# Side-chain changes in a minibinder against a Clp R domain-containing protein

The target was a Clp R domain-containing protein from an Acidobacteriota bacterium; the sequence used may represent a single domain.

Target sequence: MFDQFTERARRVIFFARFEASKTGCHAISTEHLLLGLMRENMYLLQEFPPDSDLAAIMSELFSQPPAEPVPTSVDIPLTESARRVLQQSAHERYSLKHDLVTSGHLLLGILGEEESGACAVLKRYGVQREQVMTRMPDSSQEQGPPNPDIALDFLS

The site was a largely helical surface bordered by loops, addressed by a 63-residue minibinder with two main helices.

Starting binder: MSEEEREDEGLSPELRLWRDAMEAYERFAEANPGVPPYGIPIPPELSRRLLEAIDAWLERFWR

A model of the two together, with the target as the first chain:
């Protein structure tokens, strides 16, 4: 199933779960998925404030203060909305006839979840499908370890 | 401290991978203070561990 996802796309999901765990959220939301994207590929989100104001974006994504971390013995499921984002991302790959689900397809999935909090933030900053389509990475760019291989990519 | 002491909590194999990956990433982050979300690249060995943990969880959950 998730062997159709690039390594980078799977790391986005890891960081979404990590952030939910650390902040005491007992479910992985669309906002957590967007935060994972911000960690892995801010190039997709050029409409966001530069150098960010990650704190400001975090405040828009999450209205509640962080709670105690969720114990590692407790499973943290996806919300229904976040589950639909992953399903839509796979659909976007299929519809576009691409090889793998990339971080770009994950972003398209969030945009397709129109009633979600993450999509509301994207709309506020003017992130639109057409813009994302021009910035989508190739599947090969998202396979392999992120660093130092990613660092080498940035240097070249 | 001891990984064996924490494994005695009766965690499933997936939750053990998750705990180990989280702790490895936290140690990396503590060793590199001031790293923003898009700062110091994650070492390949750490990335592999993160991927193992999330893949195990996604396979269990999605099935």
């Amino acid at each position: 199933m998730f062997d159709q996802f690039t390594e980078r796309a799977r790391r986005v999901i890891f960081f979404a779960r990590f952030e939910a765990s650390k902040t005491g959220c007992h479910a992985i939301s669309t906002e957590h998925l967007l935060l994972g994207l911000m960690r892995e590929n801010m190039y997709l989100l050029q409409e966001f404030p530069p150098d960010s104001d990650l704190a400001a974006i975090m405040s828009e994504l999450f209205s509640q203060p962080p709670a105690e971390p969720v114990p590692t013995s407790v499973d943290i499921p996806l919300t229904e909305s976040a589950r639909r984002v992953l399903q839509q991302s796979a659909h976007e790959r299929y519809s576009l006839k691409h090889d793998l689900v990339t971080s770009g397809h994950l972003l398209l999935g969030i945009l397709g979840e129109e009633e979600s909090g993450a999509c509301a933030v994207l709309k506020r900053y003017g992130v639109q499908r057409e813009q994302v389509m021009t910035r989508m990475p190739d599947s090969s760019q998202e396979q392999g370890p992120p660093n130092p291989d990613i660092a080498l990519d940035f240097l070249s | 401290m001891s990984e064996e002491e924490r494994e005695d909590e009766g965690l499933s194999p997936e939750l053990r991978l998750w705990r180990d990956a989280m702790e490895a990433y936290e140690r990396f982050a503590e060793a590199n203070p001031g790293v923003p979300p898009y700062g110091i690249p994650i070492p390949p060995e750490l990335s592999r561990r993160l991927l193992e943990a999330i893949d195990a969880w996604l396979e269990r959950f999605w099935r």

In the starting model, the binder covered target F14, F15 and F18, lay near target R10, R11, R17 and R39, and reached the target loop from T72 to L78. All structures and effects on binding came from computational prediction, and none was measured. Each candidate was built on, and compared with, the current lead, initially the starting binder. Changes always refer to binder residues.

## Candidate 1: R19->Q, Y38->R, P43->L, L51->H

Binder R19 touched target T72, and P43 grazed target N147. Y38 contacted target M42 and hydrogen-bonded to the S52 backbone, while L51 lay against target E7 and R10.

The candidate was predicted to bind far worse and was discarded. No reliable complex emerged, although the loss of nonpolar contact at 38 and 51 is a plausible cause.

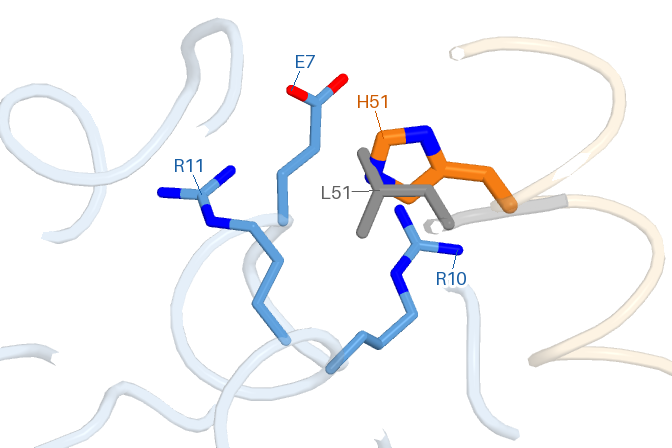
L51->H near target E7, R10 and R11, with the old side chain gray, the new one orange and target residues blue. Here and below, any dashes link polar atoms that lie close in one sampled model; the text follows the consensus of the predictions, so the two can differ.

## Candidate 2: Y25->A, I42->S, L51->F, W57->E

Binder Y25 covered target F15 and F18 and hydrogen-bonded to R39. The I42 backbone bonded to target N147, and L51 met target E7 and R10. W57 rested on target R17, I28 and L78 and bonded to D75.

These changes were expected to reduce affinity sharply and were dropped. The binder could not be placed with confidence. Removing both aromatic rings probably stripped away buried surface, and glutamate might be repelled by target D75.

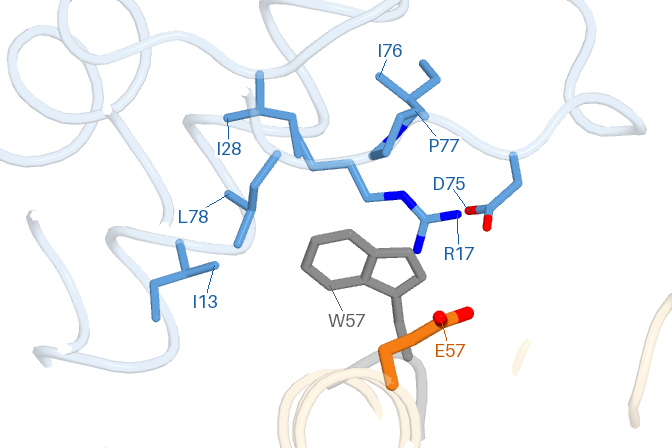
W57->E, overlaid on the earlier pose, with target R17, I28, D75 and L78.

## Candidate 3: W18->E, P37->V, P41->Y

Binder W18 spanned target F14, R17, F18 and T72. In the binder loop, P37 touched target L54 and P41 touched target N147.

The candidate underperformed badly in silico and was set aside. In a shifted pose, E18 formed a salt bridge with target R17 but sat near the like-charged D75. V37 had no consistent partner, and Y41 met target A151. The repulsion may have offset the salt bridge, and replacing the prolines may have loosened the loop.

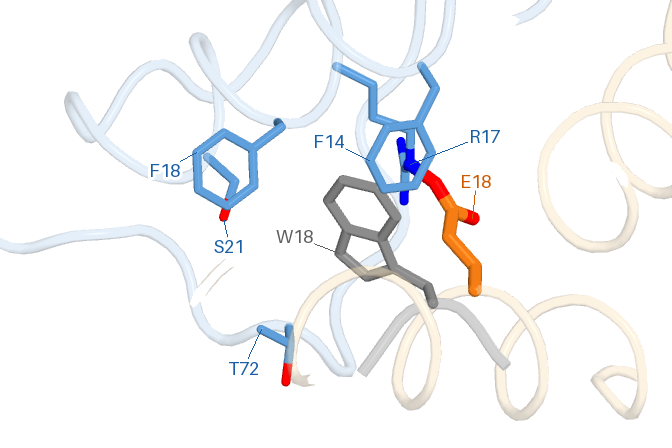
W18->E with target F14, R17, F18 and T72.

## Candidate 4: E14->Y, Y38->L, I42->K

Binder E14 lay near the like-charged target D75. Y38 engaged target M42 and S52, and the I42 backbone bonded to target N147.

The set was predicted to be strongly deleterious and was rejected. No dependable pose was found. Any relief of repulsion was perhaps outweighed by losing the ring at 38 or putting a charge at the hydrophobic position 42.

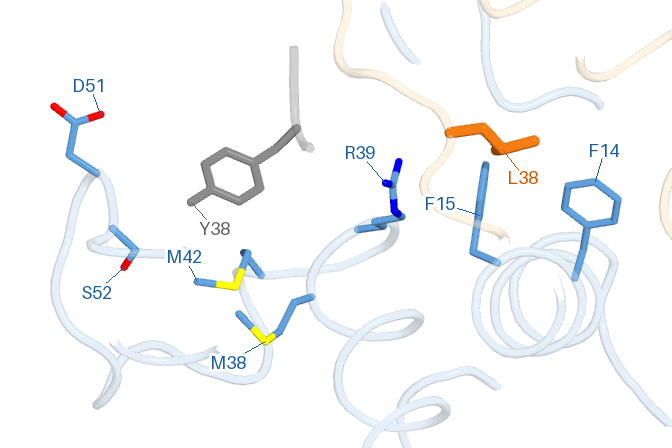
Y38->L, overlaid on the earlier pose, with target R39, M42 and S52.

## Candidate 5: W18->H, Y25->F, L50->I

Binder W18 contacted target F14, R17, F18 and T72. Y25 covered target F15 and F18 while bonding to R39, and L50 lay on target F14 and F15.

Predicted to bind better, this candidate became the current lead. H18 hydrogen-bonded to target R17. F25 lacked the hydroxyl bond but touched target F14, F15, F18 and R39, and I50 added target R11. Closer nonpolar packing beside a polar partner for the arginine may explain the gain, though the changes were not separated.

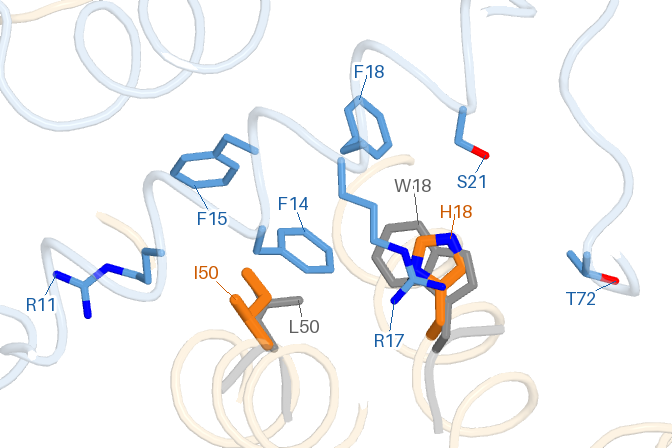
W18->H and L50->I with target R11, F14, F15 and R17.

## Candidate 6: E14->S, P33->G, I54->V

Binder E14 and P33 had no persistent target contacts in the current lead, whereas I54 sat against target R10, I13 and F14.

The combination was expected to reduce affinity and was not kept. V54 retained the same partners, and S14 and G33 found none. Elsewhere, binder W62 lost target L78 and R83. The contacts gave no clear explanation, though glycine may have made the loop more flexible.

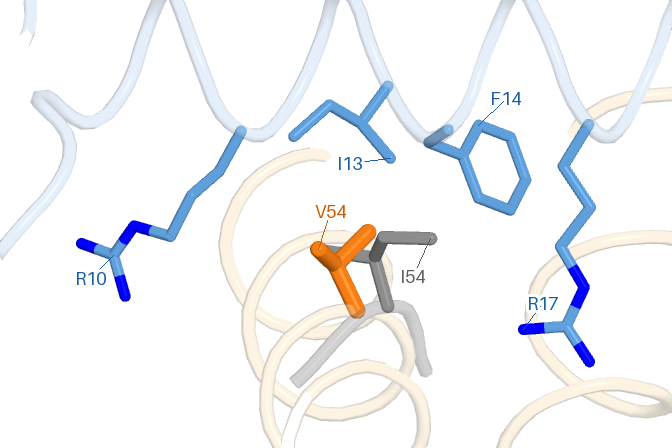
I54->V with target R10, I13 and F14.

## Candidate 7: I54->V, W57->Y

Binder I54 contacted target R10, I13 and F14, and W57 rested on target R17, I28 and L78.

The pair was predicted to be neutral, so the current lead stood. V54 kept its partners. Y57 stayed against target R17 and I28 and hydrogen-bonded to the backbone of I76 and L78, which may have compensated for its smaller ring.

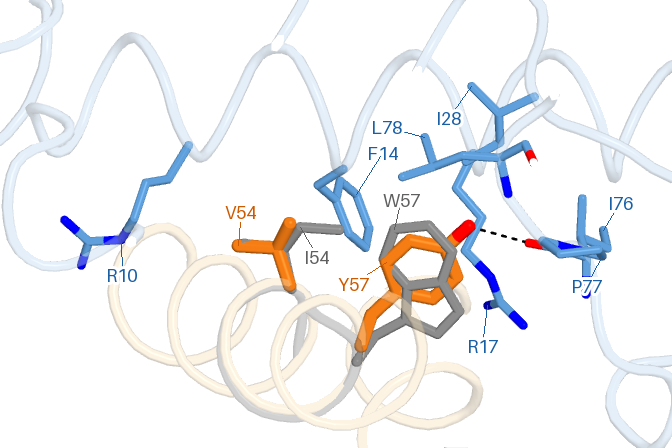
W57->Y and I54->V with target F14, R17, I28, I76 and L78.

## Candidate 8: I40->H, W62->F

Binder I40 had no regular partner, while W62 reached target F2, L78, R83, L86 and Q87.

This candidate underperformed in silico and was abandoned. The pose shifted, H40 stayed unengaged, and F62 retained only target F2 and L86, with binder F61 taking up L78 and R83. In this setting, the smaller ring may have covered the patch less fully.

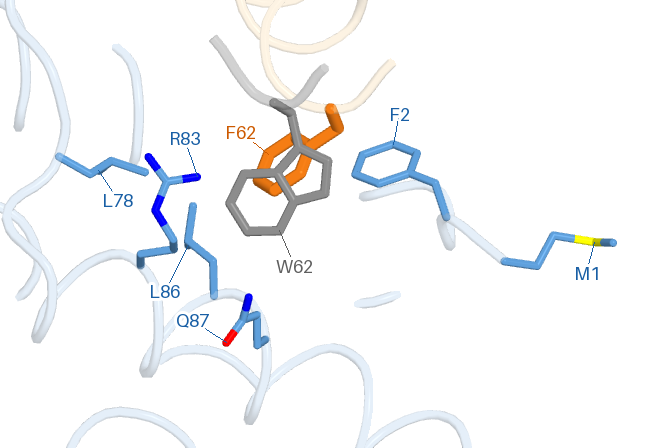
W62->F with target F2, L78, R83, L86 and Q87.

## Candidate 9: L15->D, I42->A, F61->P

Binder L15 touched target S73 and D75, and I42 touched target F15. F61 lay against target D75 and made a backbone hydrogen bond to R83.

A large loss of affinity was predicted, and the changes were discarded. The model settled on no credible complex. Aspartate could repel target D75, alanine would remove hydrophobic bulk, and proline could distort the second helix.

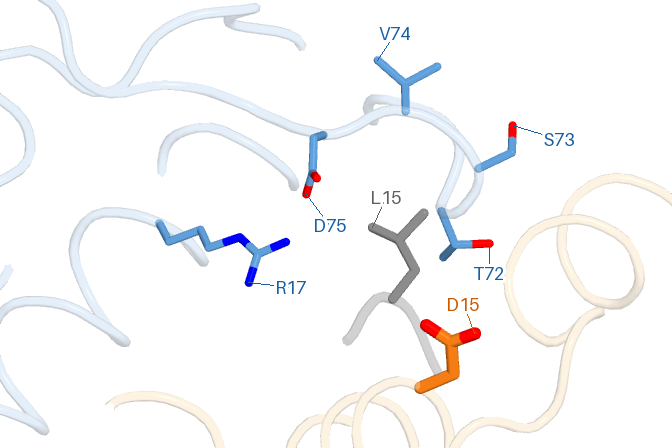
L15->D, overlaid on the earlier pose, with target S73 and D75.

## Candidate 10: A21->L, F25->L

Binder A21 faced target F14, and F25 contacted target F14, F15, F18 and R39.

The candidate was predicted to bind much worse and went no further. L21 reached target F14 and F18, but L25 only brushed R39. The pose moved, and binder H18 lost its bond to target R17. Added bulk at 21 may have displaced the helix, while leucine seemed a poor substitute for the ring at 25.

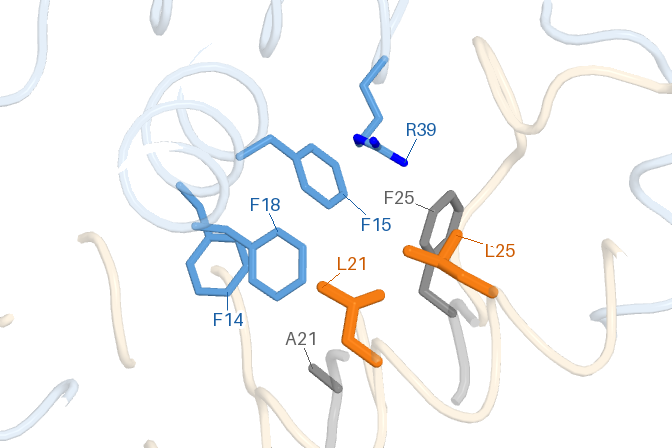
F25->L and A21->L with target F14, F15, F18 and R39, the old binder overlaid on the new pose.

## Candidate 11: H18->N, L46->A

Binder H18 lay against target R17 and hydrogen-bonded to it, and L46 touched target L155.

Together the changes were predicted to be highly deleterious, and neither was retained. N18 kept the R17 bond and added one to the target T72 backbone, but A46 lost contact. The pose shifted, and binder S47 no longer bonded to target R11. Lost packing may have outweighed the new hydrogen bond.

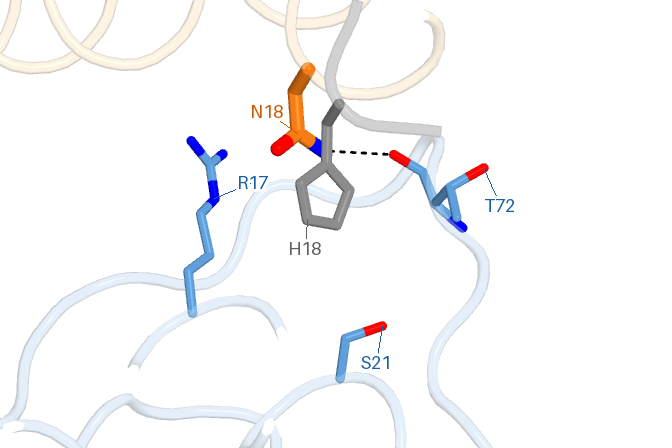
H18->N with target R17, S21 and T72.

## Candidate 12: A31->Q, E45->R, S47->T

Binder A31 touched target F154, E45 touched target L155, and S47 hydrogen-bonded to target R11.

The candidate fell far below the current lead in silico and was dropped. Without a trustworthy pose, the cause remained uncertain. Threonine keeps a hydroxyl, but its methyl group may have crowded target R11, and the charge reversal at 45 may also have mattered.

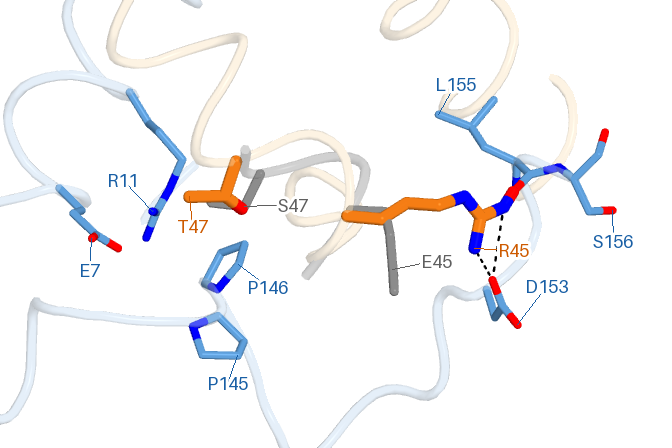
S47->T and E45->R with target R11, P146 and L155.

## Candidate 13: I40->H, W57->Y, F61->Q, W62->F

Binder I40 was unengaged, and W57 rested on target R17, I28 and L78. F61 met target D75 and R83, and W62 reached target F2, L78, R83, L86 and Q87.

The set was expected to enhance affinity and became the current lead. H40 skimmed target R39, Y57 bonded to the target I76 backbone, and Q61 hydrogen-bonded to target D75. F62 contacted target M1, F2, L78, R83 and L86.

Apart from F61->Q, these changes had appeared in candidates 7 and 8 without predicted benefit. Glutamine may suit the aspartate better than phenylalanine did, or the changes may have depended on one another.

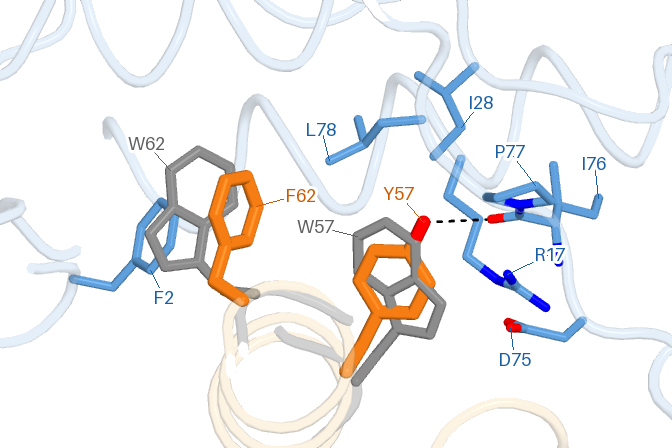
W62->F and W57->Y with target F2, R17, I28, I76 and L78.

## Candidate 14: M22->V, P37->R

Binder M22 contacted target F18 and S21, and P37 made a backbone hydrogen bond to target R39.

This pair outperformed the current lead in silico and replaced it. V22 touched target F14, F18 and T72, while R37 kept the backbone bond despite lying near the like-charged R39. A compact valine fitting against the aromatic patch is a plausible reason, but it was not tested alone.

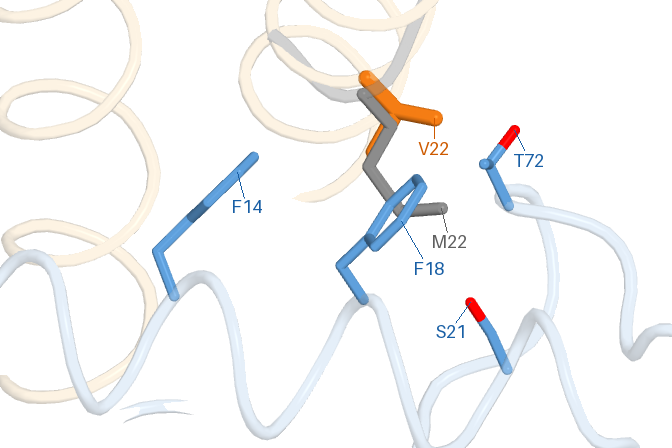
M22->V with target F14, F18, S21 and T72.

## Candidate 15: V35->W, H40->F, I54->Y, L58->Y

Binder V35 had no lasting contact, and H40 grazed target R39 and F154. I54 lay on target R10, I13 and F14, and L58 on target F2 and I13.

The candidate was predicted to bind worse and was rejected. W35 reached target F15 and R39, but F40 touched nothing consistently. In a shifted pose, Y54 lost target F14, and Y58 left target F2 for F14 and R17. The tyrosines were probably too bulky for these positions.

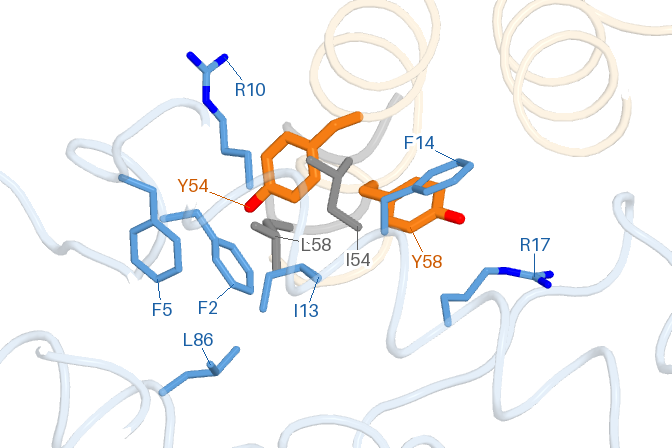
I54->Y and L58->Y with target F2, R10, I13, F14 and R17.

## Candidate 16: P36->D, I54->V

Binder P36 touched target F154, and I54 contacted target R10, I13 and F14.

Predicted affinity was essentially unchanged, and the current lead was retained. D36 exchanged the F154 contact for a backbone bond to target R39. V54 again preserved its partners, suggesting that either small branched side chain could fit.

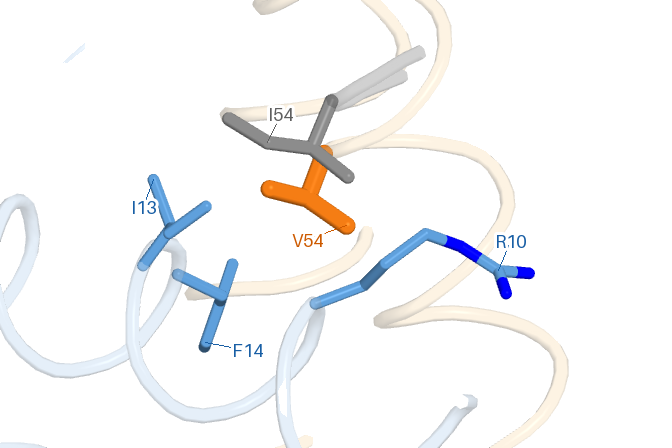
I54->V with target R10, I13 and F14.

## Candidate 17: R19->H, P36->L

Binder R19 lay against target T72, and P36 against target F154.

The changes were predicted to be neutral and were not adopted. H19 added a hydrogen bond to target T72, while L36 made only glancing contact with target R39. Binder V35 replaced R37 as a backbone partner of target R39, so gains and losses may have balanced.

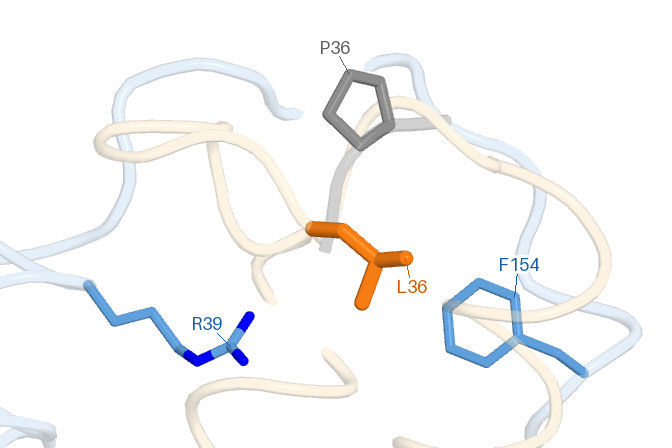
P36->L with target R39 and F154.

## Candidate 18: H18->N, R19->H, L58->K

Binder H18 contacted target F14, R17 and T72, R19 touched target T72, and L58 lay on target F2 and I13.

Lower affinity was expected for this candidate, which was not kept. N18 retained only target R17, H19 bonded to target T72, and K58 lost steady contact. Since R19->H had been part of a neutral pair, lost packing at 18 and 58 was the likelier cause.

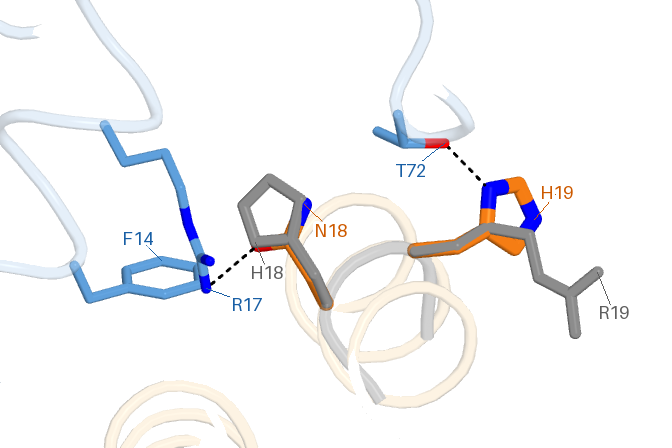
H18->N and R19->H with target F14, R17 and T72.

## The resulting design

Candidate 14 was the best overall. It had a confidently modelled interface and was predicted to bind far better than the starting binder. It carried W18->H, M22->V, Y25->F, P37->R, I40->H, L50->I, W57->Y, F61->Q and W62->F.

Final binder: MSEEEREDEGLSPELRLHRDAVEAFERFAEANPGVPRYGHPIPPELSRRILEAIDAYLERQFR

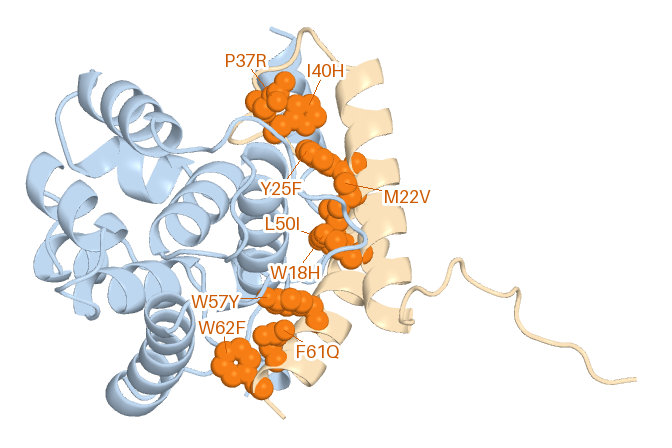
The final complex, with the target pale blue, the binder pale orange and side chains differing from the start as orange spheres.

## What the target favors

Because changes were made in groups, preferences at single positions remain inferences. The predictions favored close nonpolar coverage of target F14, F15 and F18, using a small residue at binder 21, valine at 22, an aromatic ring at 25 and isoleucine at 50. Along target R10, I13 and F2, they favored aliphatic side chains: leucine at binder 51 and 58, and isoleucine or valine at 54.

Around target R17 and the D75 loop, the preferred binder residues were histidine at 18, tyrosine at 57 and glutamine at 61. In that setting, phenylalanine at 62 covered target F2 and L86. Binder S47 and D55 provided polar partners for target R11 and R10. In the binder loop, every candidate replacing Y38 or I42 was predicted to be far worse, whereas position 36 appeared tolerant.

The predictions argued against new acidic residues near target D75, removing the rings at binder 25 or 57, added bulk at 21, 54 or 58, lysine at 58, and proline in the second helix. Additional hydrogen bonds brought no predicted gain when nonpolar packing was lost alongside them.